# Mutations in a minibinder against the GLD domain of *Xenopus laevis* AGAP1

The starting design was a 63-residue, four-helix minibinder set against the GLD domain of Arf-GAP with GTPase, ANK repeat and PH domain-containing protein 1 (AGAP1) from *Xenopus laevis*.

Target: RSVPELKVGIVGNLASGKSALVHRYLTGTYVQEESPEGGRFKKEIVVDGQSYLLLIRDEGGPPEAQFAMWVDAVIFVFSLEDEISFQTVYHYYSRLANYRNTSEIPMVLVGTQDAISGSNPRVIDDSRARKLSNDLKRCTYYETCATYGLNVERVFQDVAQKIVATRKKQQLSIG

Starting design: TVEELKDRVHNSPRAQRLMEQFARGYDDDPDARAVEAKLAEQGRTPSFDDIMRIFALWLARNQ

This is the structural model for those sequences.
């Protein structure tokens, strides 16, 4: 029997750090290069003692209909050091909402800080990030550092757990 | 300060190695667990500045 699949889409602009986040999760290493075309990846994950195949779609642009209908959950990524990447999350959420009822889709929000330096202070303070998380609803917020792997696995573990929980709830409603 | 610690990590290979050690043990770190448990009562996760403060506590324990 095939291993059950969990479909996660990752969206954010080229300044968000999303490609480094995905690369760190998949390989345990840091690469600063962004991928304008994105990509499709897979990794085995264990949730509640069960194996799943996590299918990761790093989307190269705004979410469109095919992406929106494919995902089980979405990770929105912005950089704590980049205002435009933060505003892009609102825009991409609105695009997703055109195609899917977002109350049905688990969501995780990620603020990245991959460069550790006191001379480059964060532009997006905690209250603004928390407000965005609340505005998206059904959204857990994490701050990550791909350079050292801080919170990276947690993001993917949490989104996978949310998908599994949603499926269990739907099964009970049907049954 | 948190900013001074960030600058040390930016500029010092020794501080970078210590940060790598801290990061490898972060999930089991007692200060990280305490801070995360308290924030979880509020429905929150640690900010990056919270993590740097935990790193500062880790440094104090390991010196």
């Amino acid at each position: 029997r095939s291993v059950p699949e969990l479909k996660v889409g990752i969206v954010g602009n080229l300044a968000s750090g999303k490609s480094a986040l995905v690369h760190r999760y998949l390989t345990g290493t840091y690469v600063q290069e962004e991928s304008p075309e994105g990509g499709r990846f897979k990794k085995e994950i264990v949730v509640d003692g069960q194996s799943y195949l996590l299918l990761i779609r790093d989307e190269g642009g705004p979410p469109e209909a095919q992406f929106a209908m494919w995902v089980d959950a979405v990770i929105f990524v912005f950089s704590l050091e980049d205002e435009i990447s933060f505003q892009t999350v609102y825009h991409y959420y609105s695009r997703l909402a055109n195609y899917r009822n977002t109350s049905e889709i688990p969501m995780v929000l990620v603020g990245t800080q991959d460069a550790i330096s006191g001379s480059n202070p964060r532009v997006i303070d905690d209250s603004r990030a928390r407000k965005l998380s609340n505005d998206l609803k059904r959204c857990t917020y994490y701050e990550t550092c791909a350079t050292y792997g801080l919170n990276v696995e947690r993001v993917f573990q949490d989104v996978a757990q949310k998908i599994v929980a949603t499926r269990k709830k739907q099964q009970l409603s049907i049954g | 300060t948190v900013e001074e610690l960030k600058d040390r990590v930016h500029n010092s290979p020794r501080a970078q190695r210590l940060m790598e050690q801290f990061a490898r043990g972060y999930d089991d770190d007692p200060d990280a667990r305490a801070v995360e448990a308290k924030l979880a009562e509020q429905g929150r996760t640690p900010s990056f500045d919270d993590i740097m403060r935990i790193f500062a506590l880790w440094l104090a324990r390991n010196q």

All structures and changes in binding were computed, not measured. Below, residues numbered above 100 belong to the target and the rest to the binder.

Helix 1 lay along the target's I116–S119 loop, and helix 2 covered Y148 and L150. D27 and E36 formed salt bridges with R154. The loop before helix 4 reached D126, R130 and the strand bearing Y141 and Y142. In helix 4, F48 rested against Q113, I116 and C145, and I51 against L150. Each mutant was compared with its parent, the best design up to that point.

## R44E

Loop residue R44 formed a salt bridge with D126 but lay near the like-charged R130. Once R44E was introduced, the binder was predicted to be neither tighter nor weaker. E44 only grazed R130, so relief of repulsion may have offset the lost salt bridge. The parent was retained.

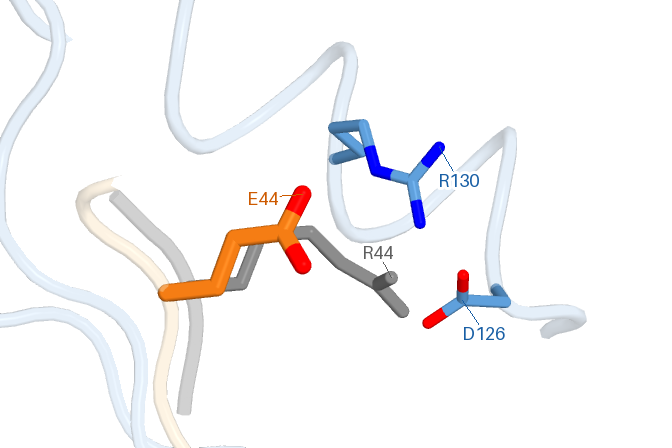
R44E near target D126 and R130, with the old side chain in gray, the new one in orange and target residues in blue. Here and below, any dashes link polar atoms that lie close in one sampled model; only those that persist from model to model count as bonds in the text.

## H10M, E36Y and T45L

H10 touched S117, E36 in helix 3 paired with R154, and loop residue T45 hydrogen-bonded to R130 and the Y141 backbone while contacting Y142. Carrying these mutations, the binder formed a weaker predicted interaction than the parent. M10 still met S117, and Y36 hydrogen-bonded to N151 and R154. L45 kept only the Y142 contact, and its lost hydrogen bonds may have contributed to the decline.

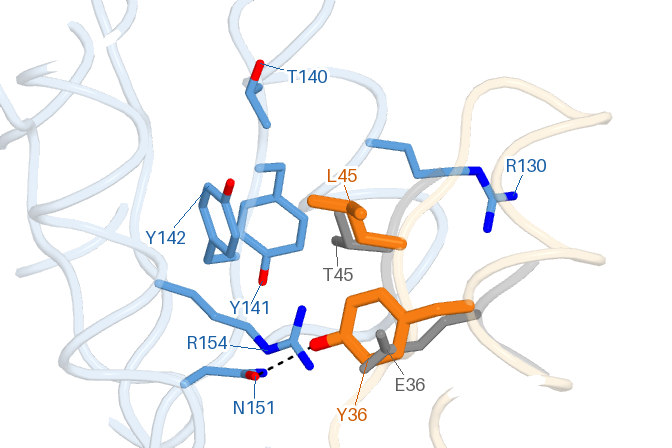
T45L and E36Y with target R130, Y141, Y142, N151 and R154.

## Q16L, M19V and E20W

In helix 2, M19 and E20 lay against Y148, which Q16 just brushed. With these mutations installed, the design was predicted to be a far inferior binder. It could not be placed reliably on the target, so its contacts offered no explanation. Reshaping so much of the surface facing Y148 may have spoiled the fit.

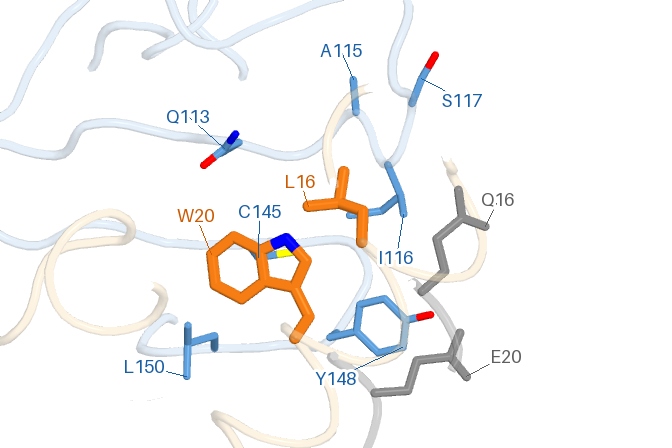
E20W and Q16L with target I116, Y148 and L150, the parent binder overlaid on the mutant's pose.

## V9I

V9 in helix 1 contacted I116 and Y148. The model indicated that V9I left the strength of the interface about the same, and it was not kept. I9 met the same partners, suggesting that there was room for an extra methyl group but little to gain from it.

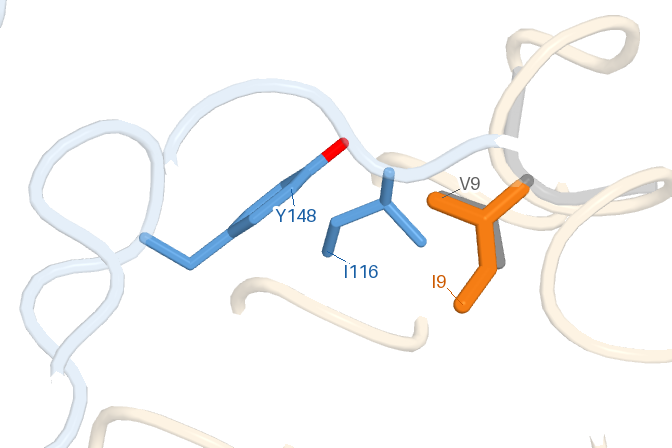
V9I with target I116 and Y148.

## E20L, F22W and S47R

E20 rested on Y148, F22 in the same helix skimmed L150, and loop residue S47 scarcely reached D126, R130 and E143. Once these mutations were introduced, predicted binding became weaker. L20 stayed on Y148, W22 engaged L150, and R47 formed a salt bridge with D126 while lying against Y141 and E143. However, Y26 left L150 and D27 lost R154, so a disturbance of helix 2 may have outweighed the gains.

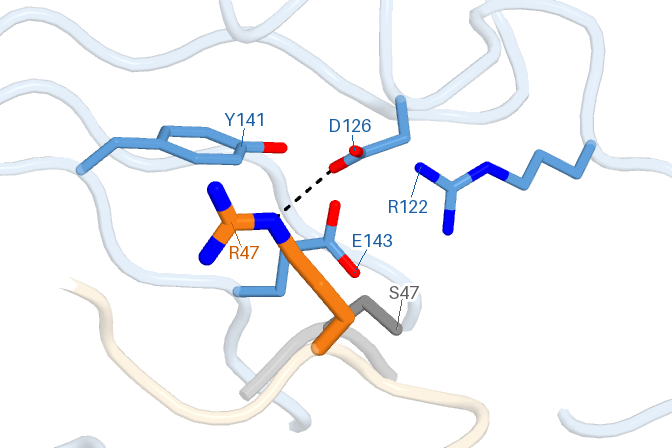
S47R with target R122, D126, Y141 and E143.

## D7N, E36Y and S47K

D7 in helix 1 hydrogen-bonded to the backbone of G118 and S119, E36 paired with R154, and S47 made only glancing contact. Carrying these mutations, the binder roughly matched the parent's predicted interaction and did not replace it. N7 bonded only to G118, and Y36 again bonded to N151 and R154. K47 touched D126, while R44 lost its salt bridge there. Gains and losses may have cancelled.

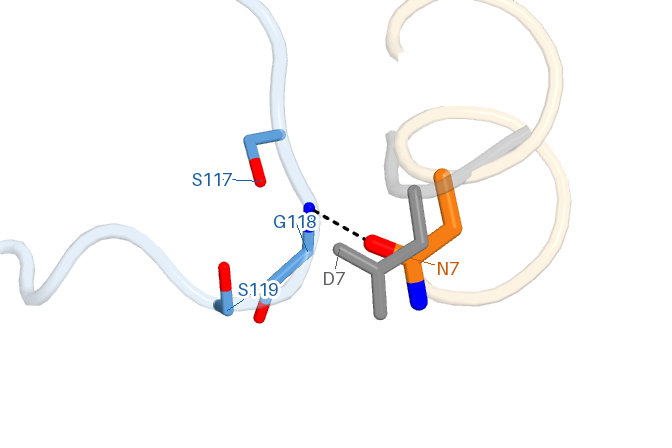
D7N with target S117, G118 and S119.

## E20A

E20 lay against the aromatic side chain of Y148. With E20A installed, the design was expected to be a slightly superior binder, and it became the parent. A20 preserved the contact, and K6 gained one with G118. Alanine favors helices and avoids the cost of partly burying a charge, either of which could account for the small gain.

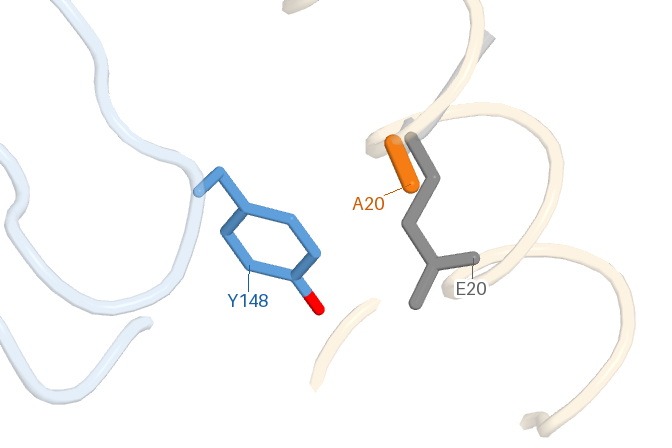
E20A with target Y148.

## D7Q, D27Q and P46K

D7 held the G118 and S119 backbone, D27 in helix 2 paired with R154, and loop residue P46 grazed E143. The model indicated that these mutations weakened the interface. Q7 lost the bond to S119, Q27 lost the salt bridge, and K46 put a positive charge near R154. A poorer charge match around R154 was one plausible cause.

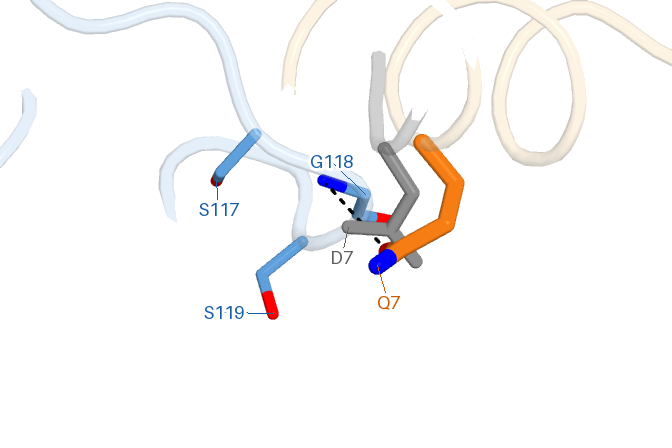
D7Q with target S117, G118 and S119.

## T45A

In this parent, T45 hydrogen-bonded to the Y141 backbone and leaned on Y142. Once T45A was introduced, the design became a weaker binder in the model. A45 hardly reached Y141 and kept neither interaction, suggesting that alanine was too small to engage this strand.

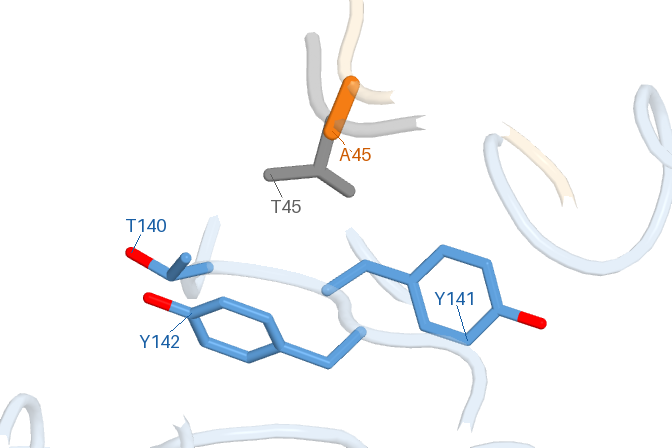
T45A with target T140, Y141 and Y142.

## Q16W

Q16 sat in helix 2, just within reach of Y148. Carrying Q16W, the binder formed a far weaker predicted interaction than the parent. W16 lay against Y148 and hydrogen-bonded to it, but V9 lost Y148, and E3 and K6 lost G118. The bulky indole may have gained its contacts at the expense of the seating of helix 1.

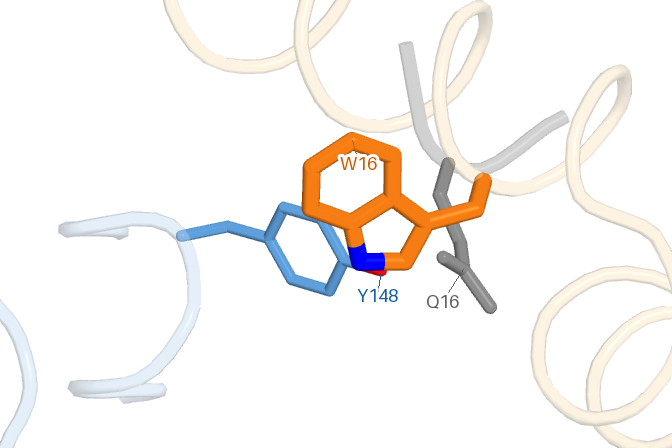
Q16W with target Y148.

## N11A, F48I and L57A

N11 in helix 1 and L57 in helix 4 had no lasting target contact. F48 touched Q113, I116 and C145, and its backbone hydrogen-bonded to E143. With these mutations installed, the design was predicted to be a superior binder, and all three were carried forward. I48 kept the backbone bond and settled against E143 and T144, while the P46 backbone gained a hydrogen bond to N151. The smaller, branched side chain may have let this segment fit the strand better.

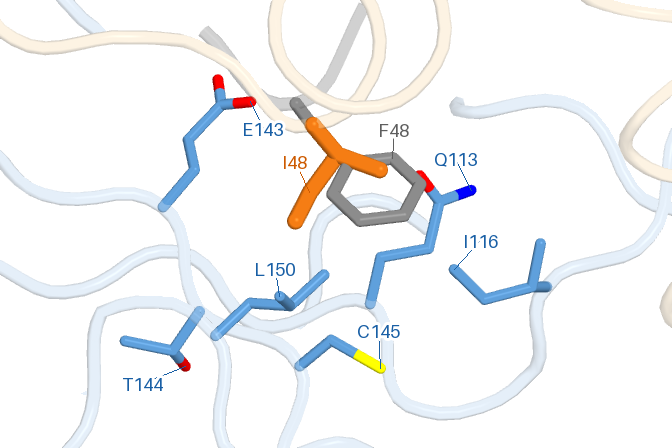
F48I with target Q113, I116, E143, T144 and C145.

## I48F

I48, which lay against E143 and T144, was returned to phenylalanine with A11 and A57 left in place. The model indicated that I48F greatly weakened the interface. F48 kept the backbone bond but rested on Q113 and I116 instead, while K6 lost S117 and V9 lost Y148. This reversion isolated the value of isoleucine, whose shape probably suited the site better than an aromatic ring did.

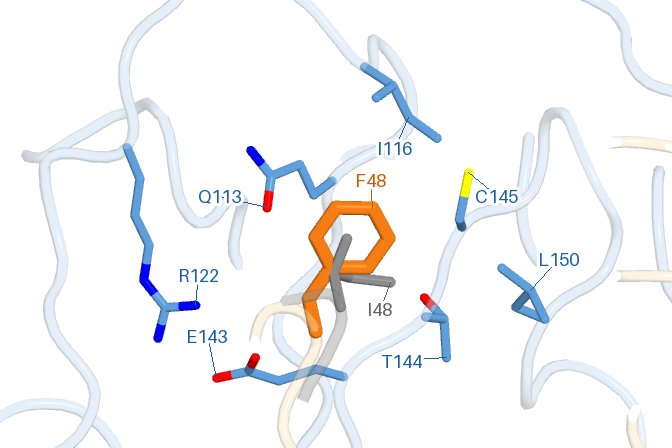
I48F with target Q113, I116, E143 and T144.

## D31V

D31 in helix 3 made no persistent contact with the target. Once D31V was introduced, computed binding was neither tighter nor weaker, and the parent stood. V31 also stayed clear of the target, which probably explained the tolerance.

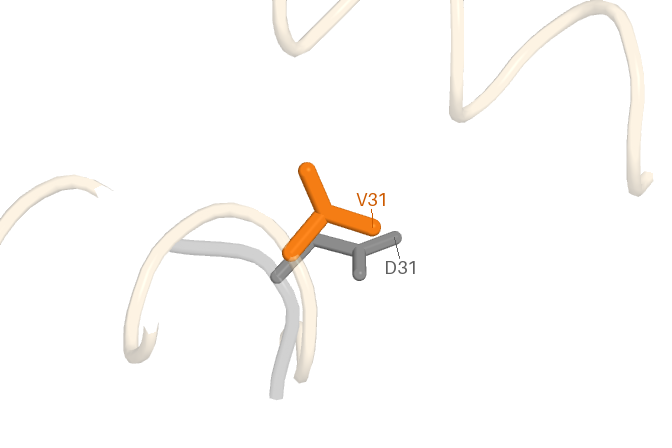
D31V, with no target residue near enough to be drawn.

## T45Y, S47R and I51M

T45 engaged Y141 and Y142, S47 brushed E143, and I51 in helix 4 touched L150. Carrying these mutations, the binder formed a stronger predicted interaction and became the parent. Y45 gave up the hydrogen bond to Y141 but spanned Y142 and R154. R47 formed a salt bridge with D126 and lay along Y141 and E143, despite the nearby R130. M51 reached C145 as well as L150. The longer side chains probably covered the strand more fully, although this mutant could not separate their contributions.

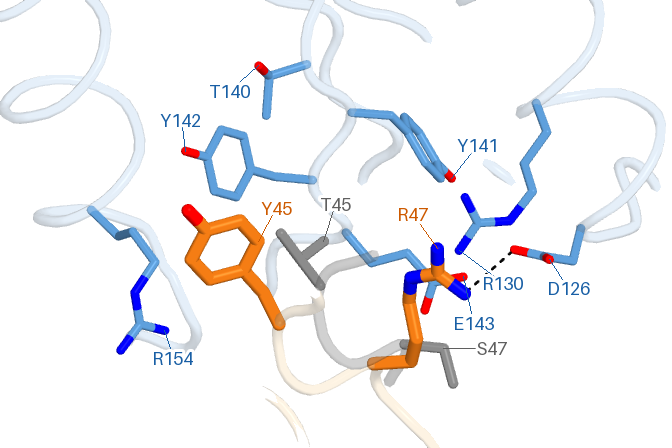
T45Y and S47R with target D126, R130, Y141, Y142, E143 and R154.

## M19W, M51Y and M52I

M19 contacted Y148, while in helix 4 M51 met C145 and L150 and M52 met I116. With these mutations installed, the design was expected to be a far inferior binder. No dependable bound arrangement emerged, so the cause remained uncertain. Rings and a branched side chain may not have fitted where flexible methionines had.

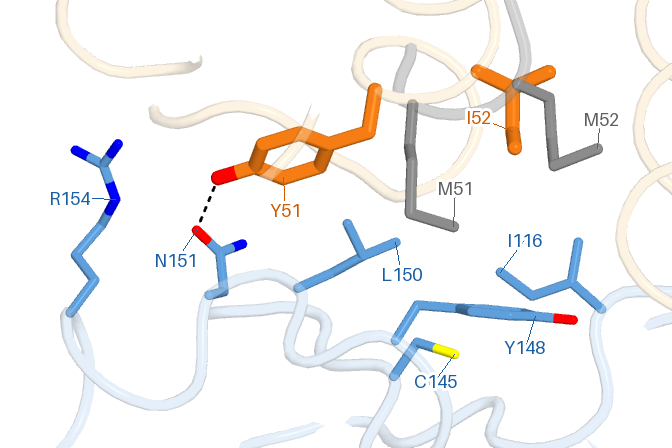
M51Y and M52I with target I116, C145, Y148 and L150.

## E3L

E3, near the start of helix 1, made only marginal contact with G118. The model indicated that E3L severely weakened the interface, and it gave no trustworthy placement for the mutant. The slight original contact did not explain so large an effect.

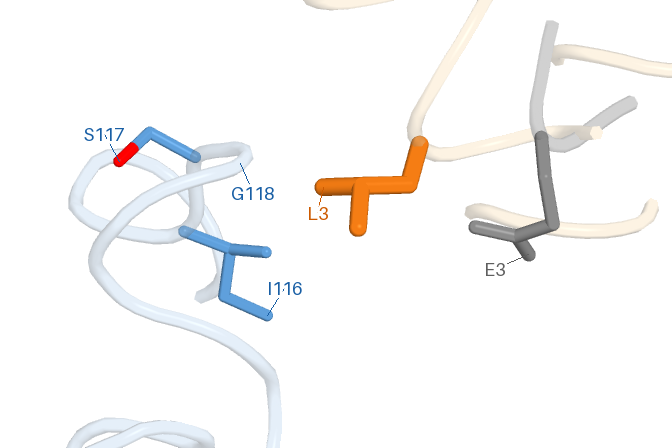
E3L with target I116, S117 and G118.

## D7S, P46E and M52V

D7 bonded to G118 and S119, the P46 backbone bonded to N151, and M52 rested on I116. Once these mutations were introduced, predicted binding became far weaker. E46 added a backbone hydrogen bond with E143 and contacted Y142, which Y45 no longer did. S7 lost S119, and V52 scarcely reached I116. Shortening the side chains that held the target loop may have contributed.

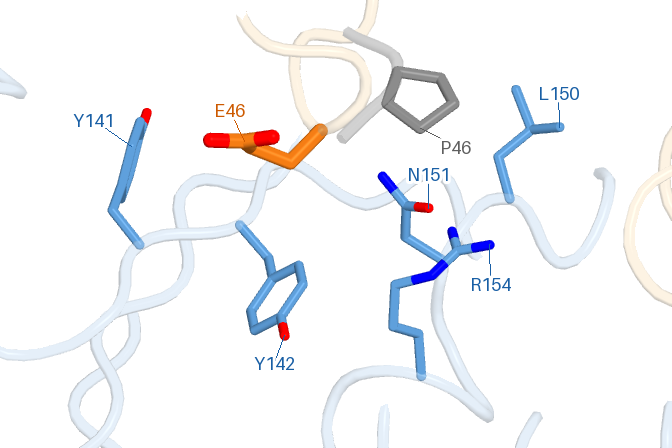
P46E with target Y141, Y142, N151 and R154.

## V9I, H10I and M19V

V9 now only skimmed I116 and Y148, while H10 touched S117 and M19 touched Y148. Carrying these mutations, the binder formed a far weaker modelled interaction than the parent. Each new side chain contacted I116, and D7 lost its bond to S119. Crowding around I116 may have shifted helix 1. V9I alone had been neutral in an earlier parent, which pointed toward the other mutations or the combination.

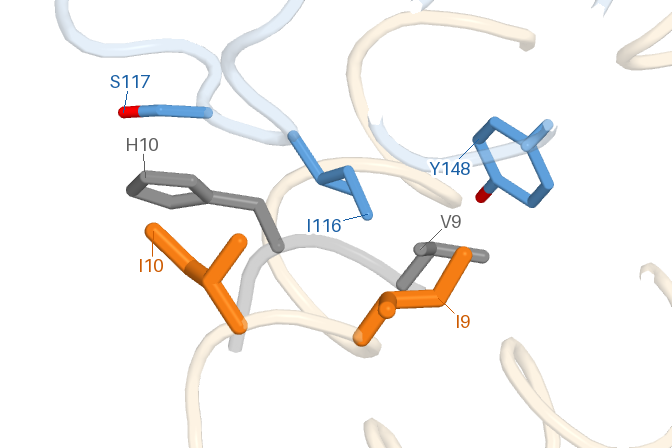
H10I and V9I with target I116, S117 and Y148.

## R47S

R47, which paired with D126 and lay along Y141 and E143, was returned to serine. With R47S installed, the design was predicted to be an inferior binder. S47 merely grazed R122 and E143, P46 lost its bond to N151, and I48 lost Q113 and C145. Arginine thus appeared to anchor this segment, suggesting that its earlier poor showing had come from being combined with E20L and F22W.

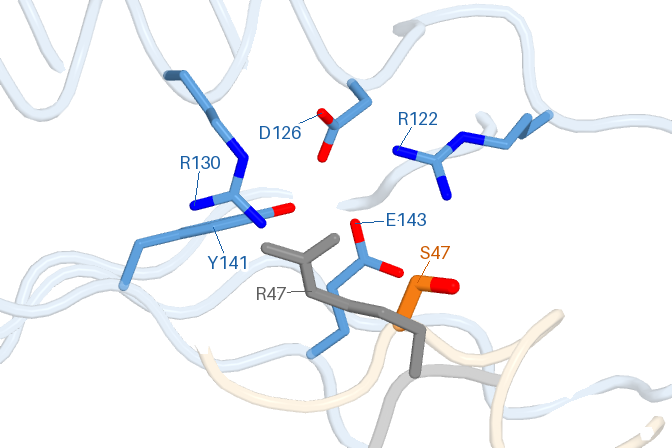
R47S with target R122, D126, R130, Y141 and E143.

## The design carrying N11A, E20A, T45Y, S47R, F48I, I51M and L57A

The best design overall carried these seven mutations. It was predicted to bind far better than the starting design, and its interface was modelled with confidence.

Final design: TVEELKDRVHASPRAQRLMAQFARGYDDDPDARAVEAKLAEQGRYPRIDDMMRIFAAWLARNQ

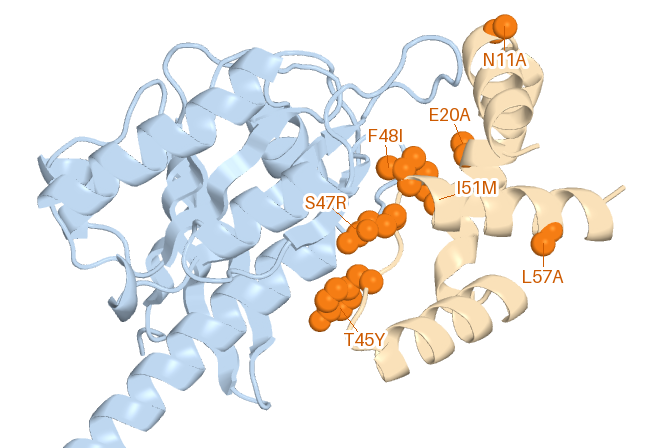
The final complex, with the target in pale blue, the binder in pale orange and side chains that differ from the start as orange spheres.

## What the predictions favored

The clearest predicted gains came along the target's Y141–C145 strand. Single reversions supported isoleucine over phenylalanine at binder position 48, and an arginine at 47 that could reach D126. Position 45 appeared to need enough bulk to meet Y142. Tyrosine there and a flexible methionine at 51, against C145 and L150, belonged to an improved mutant but were never tested alone. The backbones of P46 and I48 supplied hydrogen bonds to N151 and E143, and the acidic E36 complemented R154.

On the target's I116–S119 loop, the favored design used K6, H10 and M52 for packing and an aspartate at 7 for hydrogen bonds to the backbone. M19 and A23 covered Y148, and alanine was slightly preferred to glutamate at 20.

The predictions argued against tryptophan at 16, alanine at 45 and, for unclear reasons, leucine at 3. Every mutant that replaced M19 or M52 also fared far worse, although each carried other mutations. Overall, the predictions favored a close fit to the strand with small or flexible side chains facing Y148, where added bulk could create contacts and still weaken predicted binding.